User: How can a small helical binder grip a surface where helix, strand and loop meet, mixing nonpolar side chains with charges and backbone groups that compete for water? The target is D,D-heptose 1,7-bisphosphate phosphatase from Phycisphaerae, and the binder has 68 residues.

Target: MVRKAIFLDRDGTIIDNQGDLGDPKGVNIIDGAKEAIKSLADAGWLLIVITNQAGVARGVFTEQDIHAVHEYIDTLVGPIEKYYYCCFHEEGVLEEWRENHPWRKPSPGMLLQAIQDFEIDASSSWMIGDTARDIQAGQAAGCKTIWLTQPGRMTDEVVPTLSCPTLAEAAPFILATETIS

Starting binder: QHHVSSDELLDLFIKLNQMVQEQGDEEARKLMFRLFRMFAKGEISKEELVKEIKKIIKELAEEEDKKQ

Predicted structure:
């Protein structure tokens, strides 16, 4: 059975994070994100996180730290079906993670893996994030896109399907215009 | 009876979103999202939402014409 999904960036979309985050105590859920995620899940959308986590490549935290953060996020919002994360960066200080990896956004590798893993219809699905890289990755994977940015900011490099400031505002758009049946 | 298809609704949302983003009209943006939240809570129907969106689009188009 083909599924529809909402692909979500983590930082700047679900949690308010301005730097490297390796400690669950630093998790702050963005106002309205919990309710938005629940409303989309209740409507039958498959919710999947797609996040770059190059802090591992910089030696700031470990993969186990990422798991602990995601486990804690799961106690606060959900249901999130799965978290995909990319620890690689071509300028990483740790050799084992120093690579320009096909999973690292703006490349669509994590999205494509999730589409395969869950048999998702990409064209009926959305990628939501707060950076141009999120929009580029979503478009490269064949998804509709929502760019979380302030009114009046536009770039010729990226033309999202919709723009709005927060996930709390994106969810009603999706719910109003889409049917899951 | 249903008067607006899902495709037509998406087109209206995209058009409204583009106009609000381009004009930077904060009051129109706030109204747009208030309407979506009311719809999500079941306080207005899909038809009422569409009617209000078209009204905002018309007002934004008229406001833009006055600037020319």
């Amino acid at each position: 059975m083909v599924r529809k999904a909402i692909f979500l960036d983590r930082d700047g979309t679900i949690i308010d994070n301005q730097g490297d985050l390796g400690d669950p105590k630093g998790v702050n859920i963005i106002d309205g994100a919990k309710e938005a995620i629940k409303s989309l899940a209740d409507a039958g959308w498959l919710l999947i996180v797609i996040t770059n986590q190059a802090g591992v490549a910089r030696g700031v935290f470990t993969e186990q730290d990422i798991h602990a953060v995601h486990e804690y996020i799961d106690t606060l919002v959900g249901p999130i079906e799965k978290y995909y994360y990319c620890c690689f960066h071509e300028e990483g200080v740790l050799e084992e993670w120093r690579e320009n990896h096909p999973w690292r956004k703006p490349s669509p590798g994590m999205l494509l893996q999730a589409i395969q893993d869950f048999e998702i219809d990409a064209s009926s699905s959305w990628m939501i994030g707060d950076t141009a890289r999120d929009i580029q990755a979503g478009q490269a994977a064949g998804c509709k896109t929502i760019w979380l940015t302030q009114p009046g900011r536009m770039t010729d490099e990226v033309v999202p399907t919709l723009s709005c400031p927060t996930l709390a505002e994106a969810a009603p758009f999706i719910l109003a215009t889409e049917t899951i049946s | 009876q249903h008067h607006v298809s899902s495709d037509e609704l998406l087109d209206l949302f995209i058009k409204l979103n583009q106009m609000v983003q381009e004009q930077g009209d904060e009051e129109a943006r706030k109204l747009m999202f208030r309407l979506f939240r009311m719809f999500a809570k079941g306080e207005i129907s899909k038809e009422e939402l569409v009617k209000e969106i078209k009204k905002i689009i018309k007002e934004l188009a008229e406001e833009e014409d006055k600037k020319q």

Model: It has to bury nonpolar surface without stranding polar groups. Every structure and binding effect here comes from computational prediction, not measurement.

User: What does S6A do in the binder's first helix?

Model: Ser6 has no assignable partners, because the starting binder cannot be placed reliably on the target. Removing its hydroxyl is predicted to be neutral. Placement stays uncertain, and the starting design remains the parent sequence.

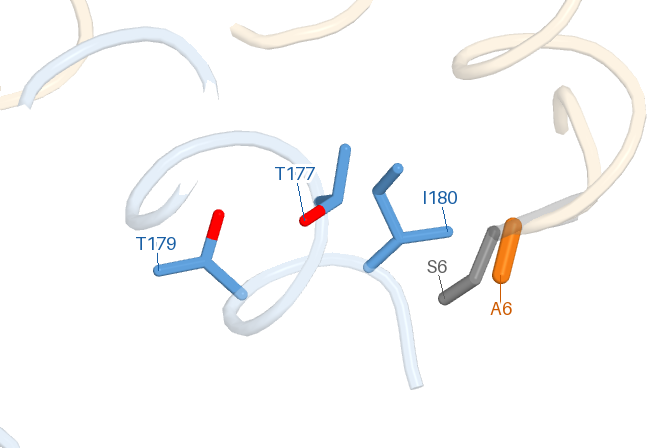
S6A near target Thr177, Thr179 and Ile180, with the old side chain gray, the new one orange and target residues blue. In every panel, a dashed line is a polar contact in that particular model; only those that persist from model to model count as bonds in the text.

User: And F36M, in the second helix?

Model: Phe36 likewise has no defined partners yet. The predicted effect is neutral. Met36 rests against target Pro172 and Phe173, but brings no advantage and is not kept.

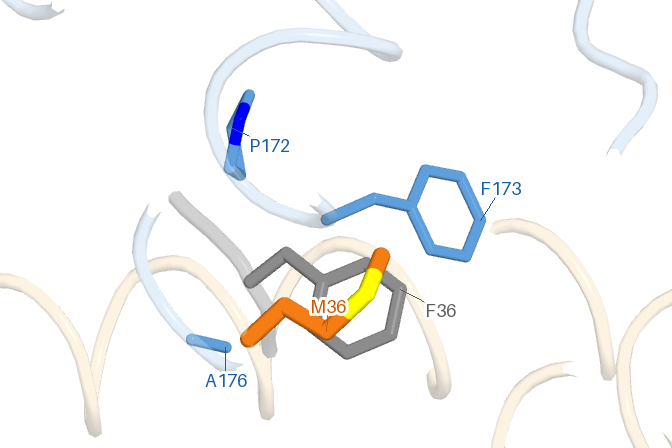
F36M beside target Pro172, Phe173 and Ala176.

User: What about L10E, in the first helix?

Model: Leu10's contacts are also undefined, and this substitution is predicted to be deleterious. The binder still has no settled position. A carboxylate may be costly where nonpolar surface is needed, but no contacts confirm that.

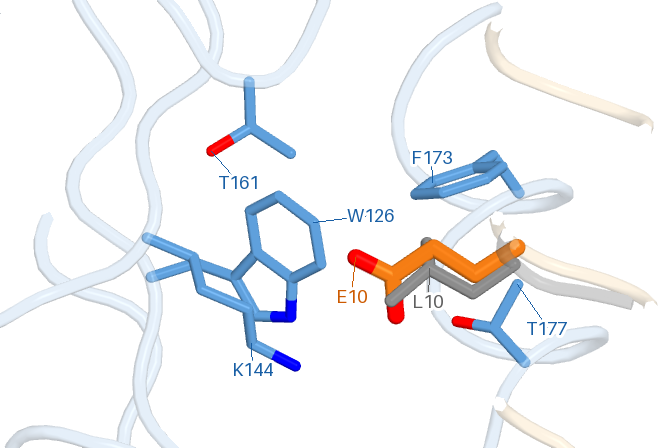
L10E with target Trp126, Lys144, Thr161, Phe173 and Thr177.

User: How does M32E fare in the second helix?

Model: Met32 has no reliable contacts to go by. Replacing it is predicted to be strongly beneficial, and this variant becomes the parent sequence. The binder now has a defined position, with Glu32 against target Phe173. Its methylenes may cover the ring while its charge stays in water, though that contact hardly explains so large a gain.

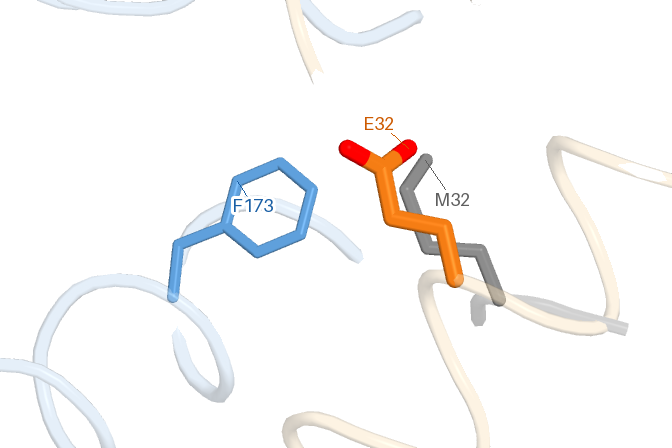
M32E beside target Phe173.

User: What if L10D is combined with E26S?

Model: Leu10 grazes target Thr177 and Ile180, while Glu26, in the second helix, brushes target Pro151. The pair is predicted to be strongly deleterious, and reliable placement is lost. Neither substitution is isolated, although both acids tried at position 10 accompany a setback, suggesting a preference for nonpolar side chains.

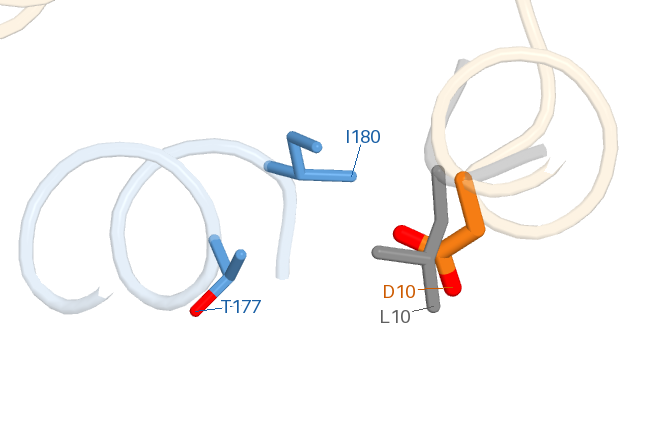
L10D near target Thr177 and Ile180, with the variant laid onto the earlier design's pose.

User: And F33L with F36L?

Model: These second-helix rings lie on a target helix, Phe33 against Glu169 and Pro172, and Phe36 against Phe173 and Ala176. Exchanging both is predicted to be highly deleterious. The binder sits differently, with Leu33 on target Pro165 and Leu36 on Phe173. Two smaller side chains may be too little to hold the earlier arrangement.

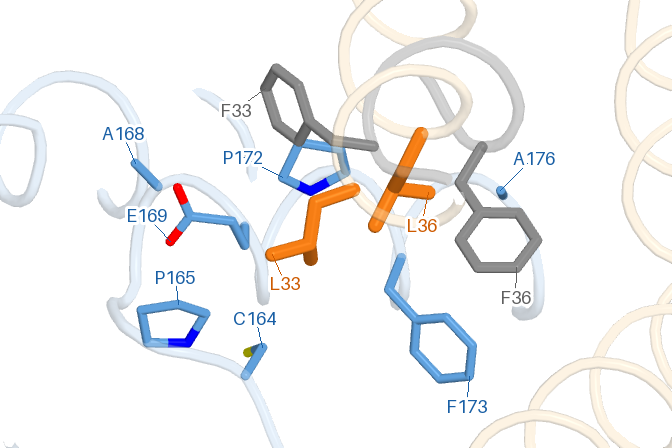
F33L and F36L with target Pro165, Glu169, Pro172, Phe173 and Ala176.

User: What does F33L do alone?

Model: Phe33 again starts on target Glu169 and Pro172, and the prediction is again strongly deleterious. Leu33 keeps both partners and adds Phe173. Elsewhere, binder Gln21 loses hydrogen bonds to the backbone of target Gln150 and Arg153, and binder Glu22 leaves target Met154. The cost may come from a shift across the interface in this parent sequence.

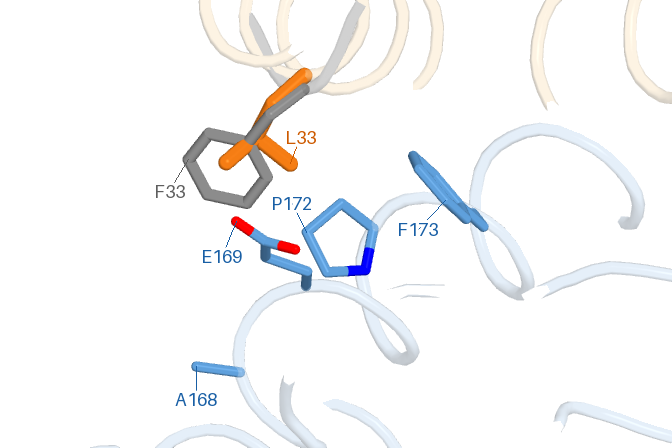
F33L with target Ala168, Glu169, Pro172 and Phe173.

User: What about F13L, in the first helix?

Model: Phe13 leans on target Thr177. Leucine is predicted to be beneficial and is carried forward. Leu13 reaches target Leu162 and Phe173, while binder Leu10 gains Trp126 and Lys144, and binder Leu9 moves from Ile180 to Thr177. Binder Ser6 and Gln21 lose hydrogen bonds to the backbone of target Ile180 and Gln150, respectively. The smaller side chain probably lets the helix seat better, outweighing those losses.

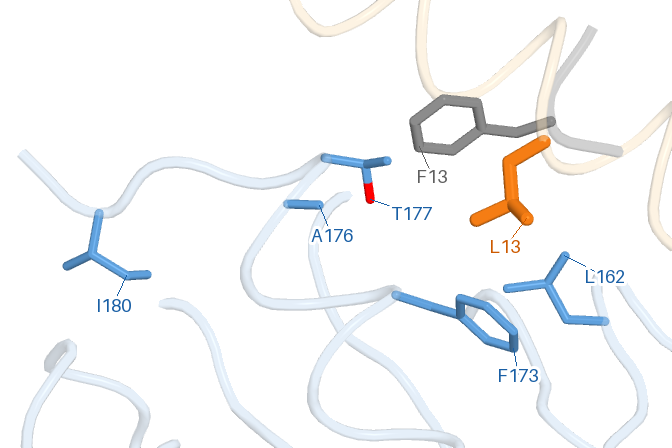
F13L with target Leu162, Phe173, Ala176, Thr177 and Ile180.

User: How do A40V and E62A fare together?

Model: Ala40, in the second helix, only skims target Pro172 and Leu175, and Glu62, in the third, has no lasting target contact. The combination is predicted to be beneficial, so both enter the parent sequence. Val40 nestles against Pro172, Leu175 and Ala176, while Ala62 stays off the interface. Fuller nonpolar packing is a plausible reason, but the two contributions cannot be separated.

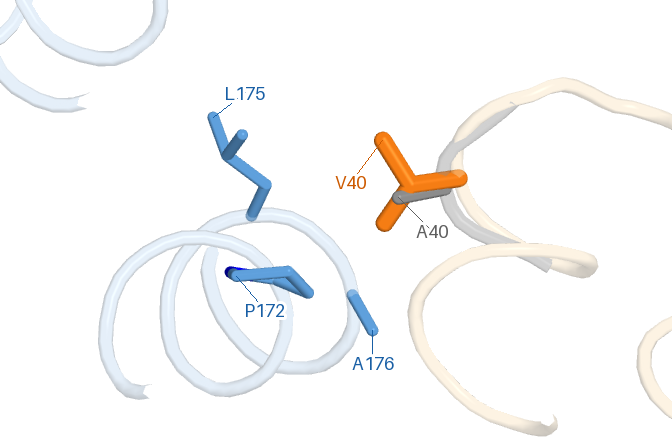
A40V with target Pro172, Leu175 and Ala176.

User: And S6A with I14V?

Model: In the first helix, Ser6 brushes target Thr177 and Thr179, and Ile14 rests on target Thr161. This variant is predicted to be neutral and is not kept. Ala6 grazes Thr177, and Val14 lightly meets Thr161 and Leu162, so neither the hydroxyl nor the extra carbon seems essential.

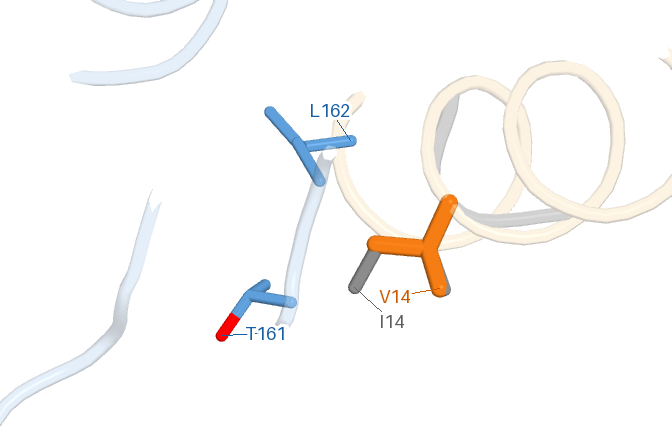
I14V beside target Thr161 and Leu162.

User: What happens with F36A?

Model: Phe36 now spans target Pro172, Phe173 and Ala176. Cutting it to a methyl is predicted to be strongly deleterious. Ala36 still meets Pro172 and Phe173 but loses Ala176, and presumably buries much less surface. Methionine's earlier neutrality could reflect its greater bulk, or a parent sequence with little to lose.

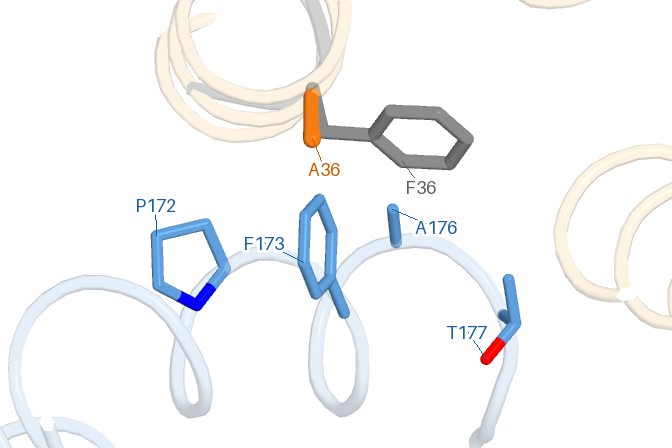
F36A with target Pro172, Phe173, Ala176 and Thr177.

User: What does F33L do in the current parent sequence?

Model: Phe33 still lies on target Glu169 and Pro172. This time the substitution is predicted to be neutral, and it is not adopted. Leu33 keeps only Glu169, but binder Arg37 takes up Pro172, and binder Gln21 gains hydrogen bonds to the backbone of target Gln150 and Arg153. The intervening substitutions apparently make the ring dispensable.

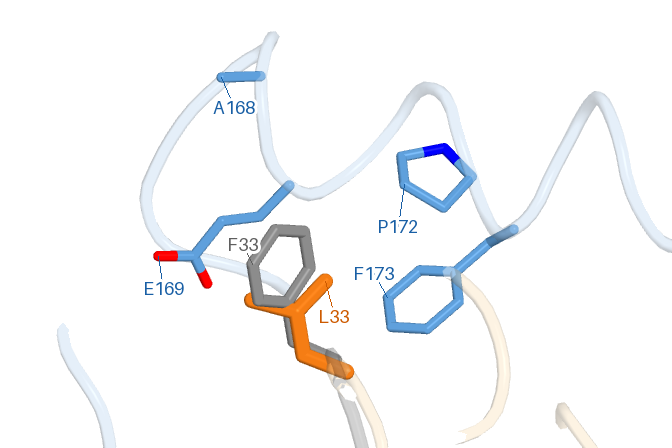
F33L near target Ala168, Glu169, Pro172 and Phe173.

User: And S6A together with F33L?

Model: Ser6 lightly touches target Thr177 and Thr179, with Phe33 on Glu169 and Pro172. The predicted effect is neutral, leaving the parent sequence unchanged. Ala6 skims Thr177, Leu33 keeps Glu169, and the same Arg37 and Gln21 contacts appear. Ser6 again seems to matter little.

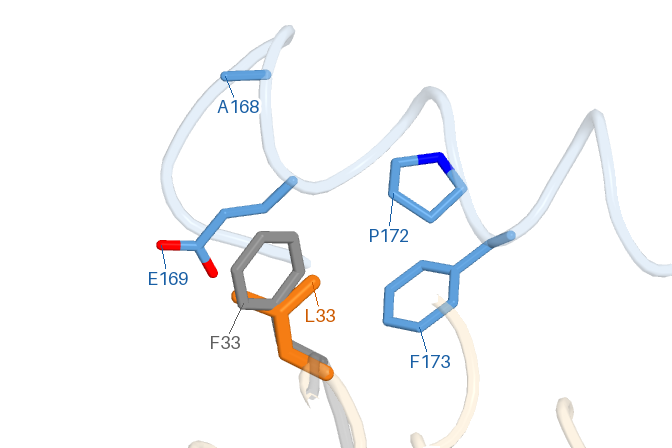
F33L in the double variant, with target Ala168, Glu169, Pro172 and Phe173.

User: What about I14V with Q18R?

Model: Ile14 sits on target Thr161, while Gln18, a turn further along, has no persistent partner. Together the substitutions are predicted to be neutral, and neither is kept. Val14 grazes Thr161 and Leu162, and Arg18 hydrogen-bonds to the backbone of target Pro160. That bond may do little more than replace one to water.

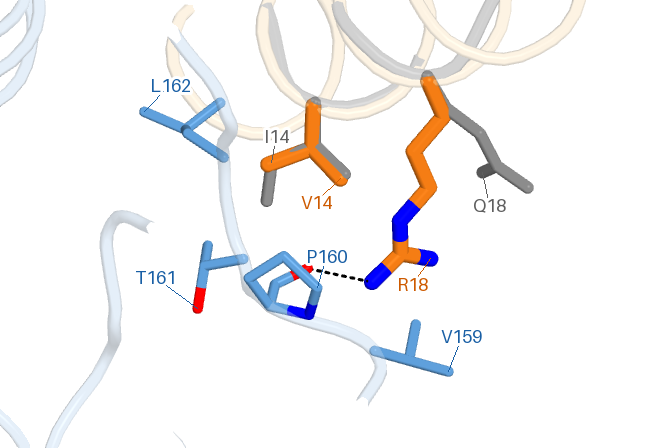
I14V and Q18R with target Val159, Pro160, Thr161 and Leu162.

User: And I14T with G24D?

Model: Ile14 contacts target Thr161, and Gly24, in the loop between the first two helices, brushes target Pro151 and Gly152. This pair is predicted to be severely deleterious, and the binder can no longer be placed reliably. Threonine adds polarity where the similarly shaped valine is tolerated, and aspartate could strain or crowd the loop. Either or both may be responsible.

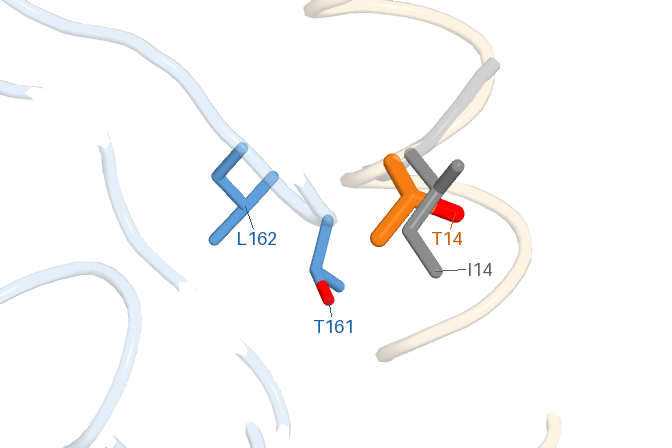
I14T beside target Thr161 and Leu162.

User: Which design comes out best, and what does this target want?

Model: The best carries F13L, M32E, A40V and E62A. It is predicted to bind far better than the start, with a confidently modelled interface.

Final binder: QHHVSSDELLDLLIKLNQMVQEQGDEEARKLEFRLFRMFVKGEISKEELVKEIKKIIKELAAEEDKKQ

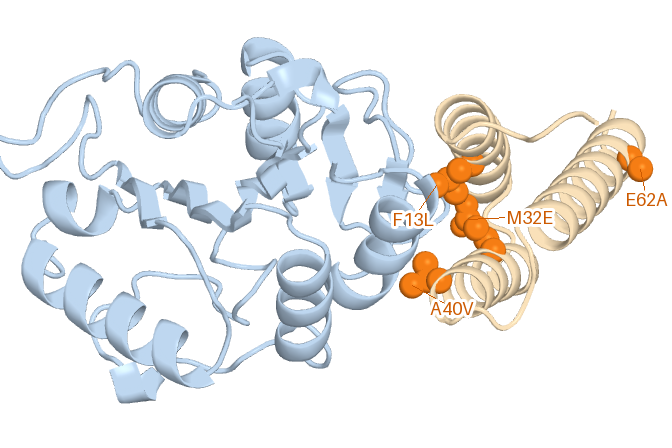
The final complex, with the target pale blue, the binder pale orange and side chains that differ from the start as orange spheres.

The predictions favor nonpolar packing from two binder helices. On the first, Leu13 suits target Leu162 and Phe173 better than phenylalanine does, Leu10 covers Trp126, Lys144 and Thr177, and position 14 takes isoleucine or valine beside Thr161. On the second, they favor glutamate over methionine at 32, a large hydrophobe such as Phe36 across target Pro172, Phe173 and Ala176, and probably valine at 40. Phenylalanine is the safer choice at 33, since tolerance of leucine depends on the other residues.

Polar contacts complete the modelled interface, though none is varied directly: binder Asn17 and Gln21 hydrogen-bond to the backbone of target Ser163, and binder Arg29 forms a salt bridge with target Glu169. Positions 6 and 18 appear permissive. The predictions argue against an acid at 10, alanine at 36, and threonine at 14 paired with aspartate at 24.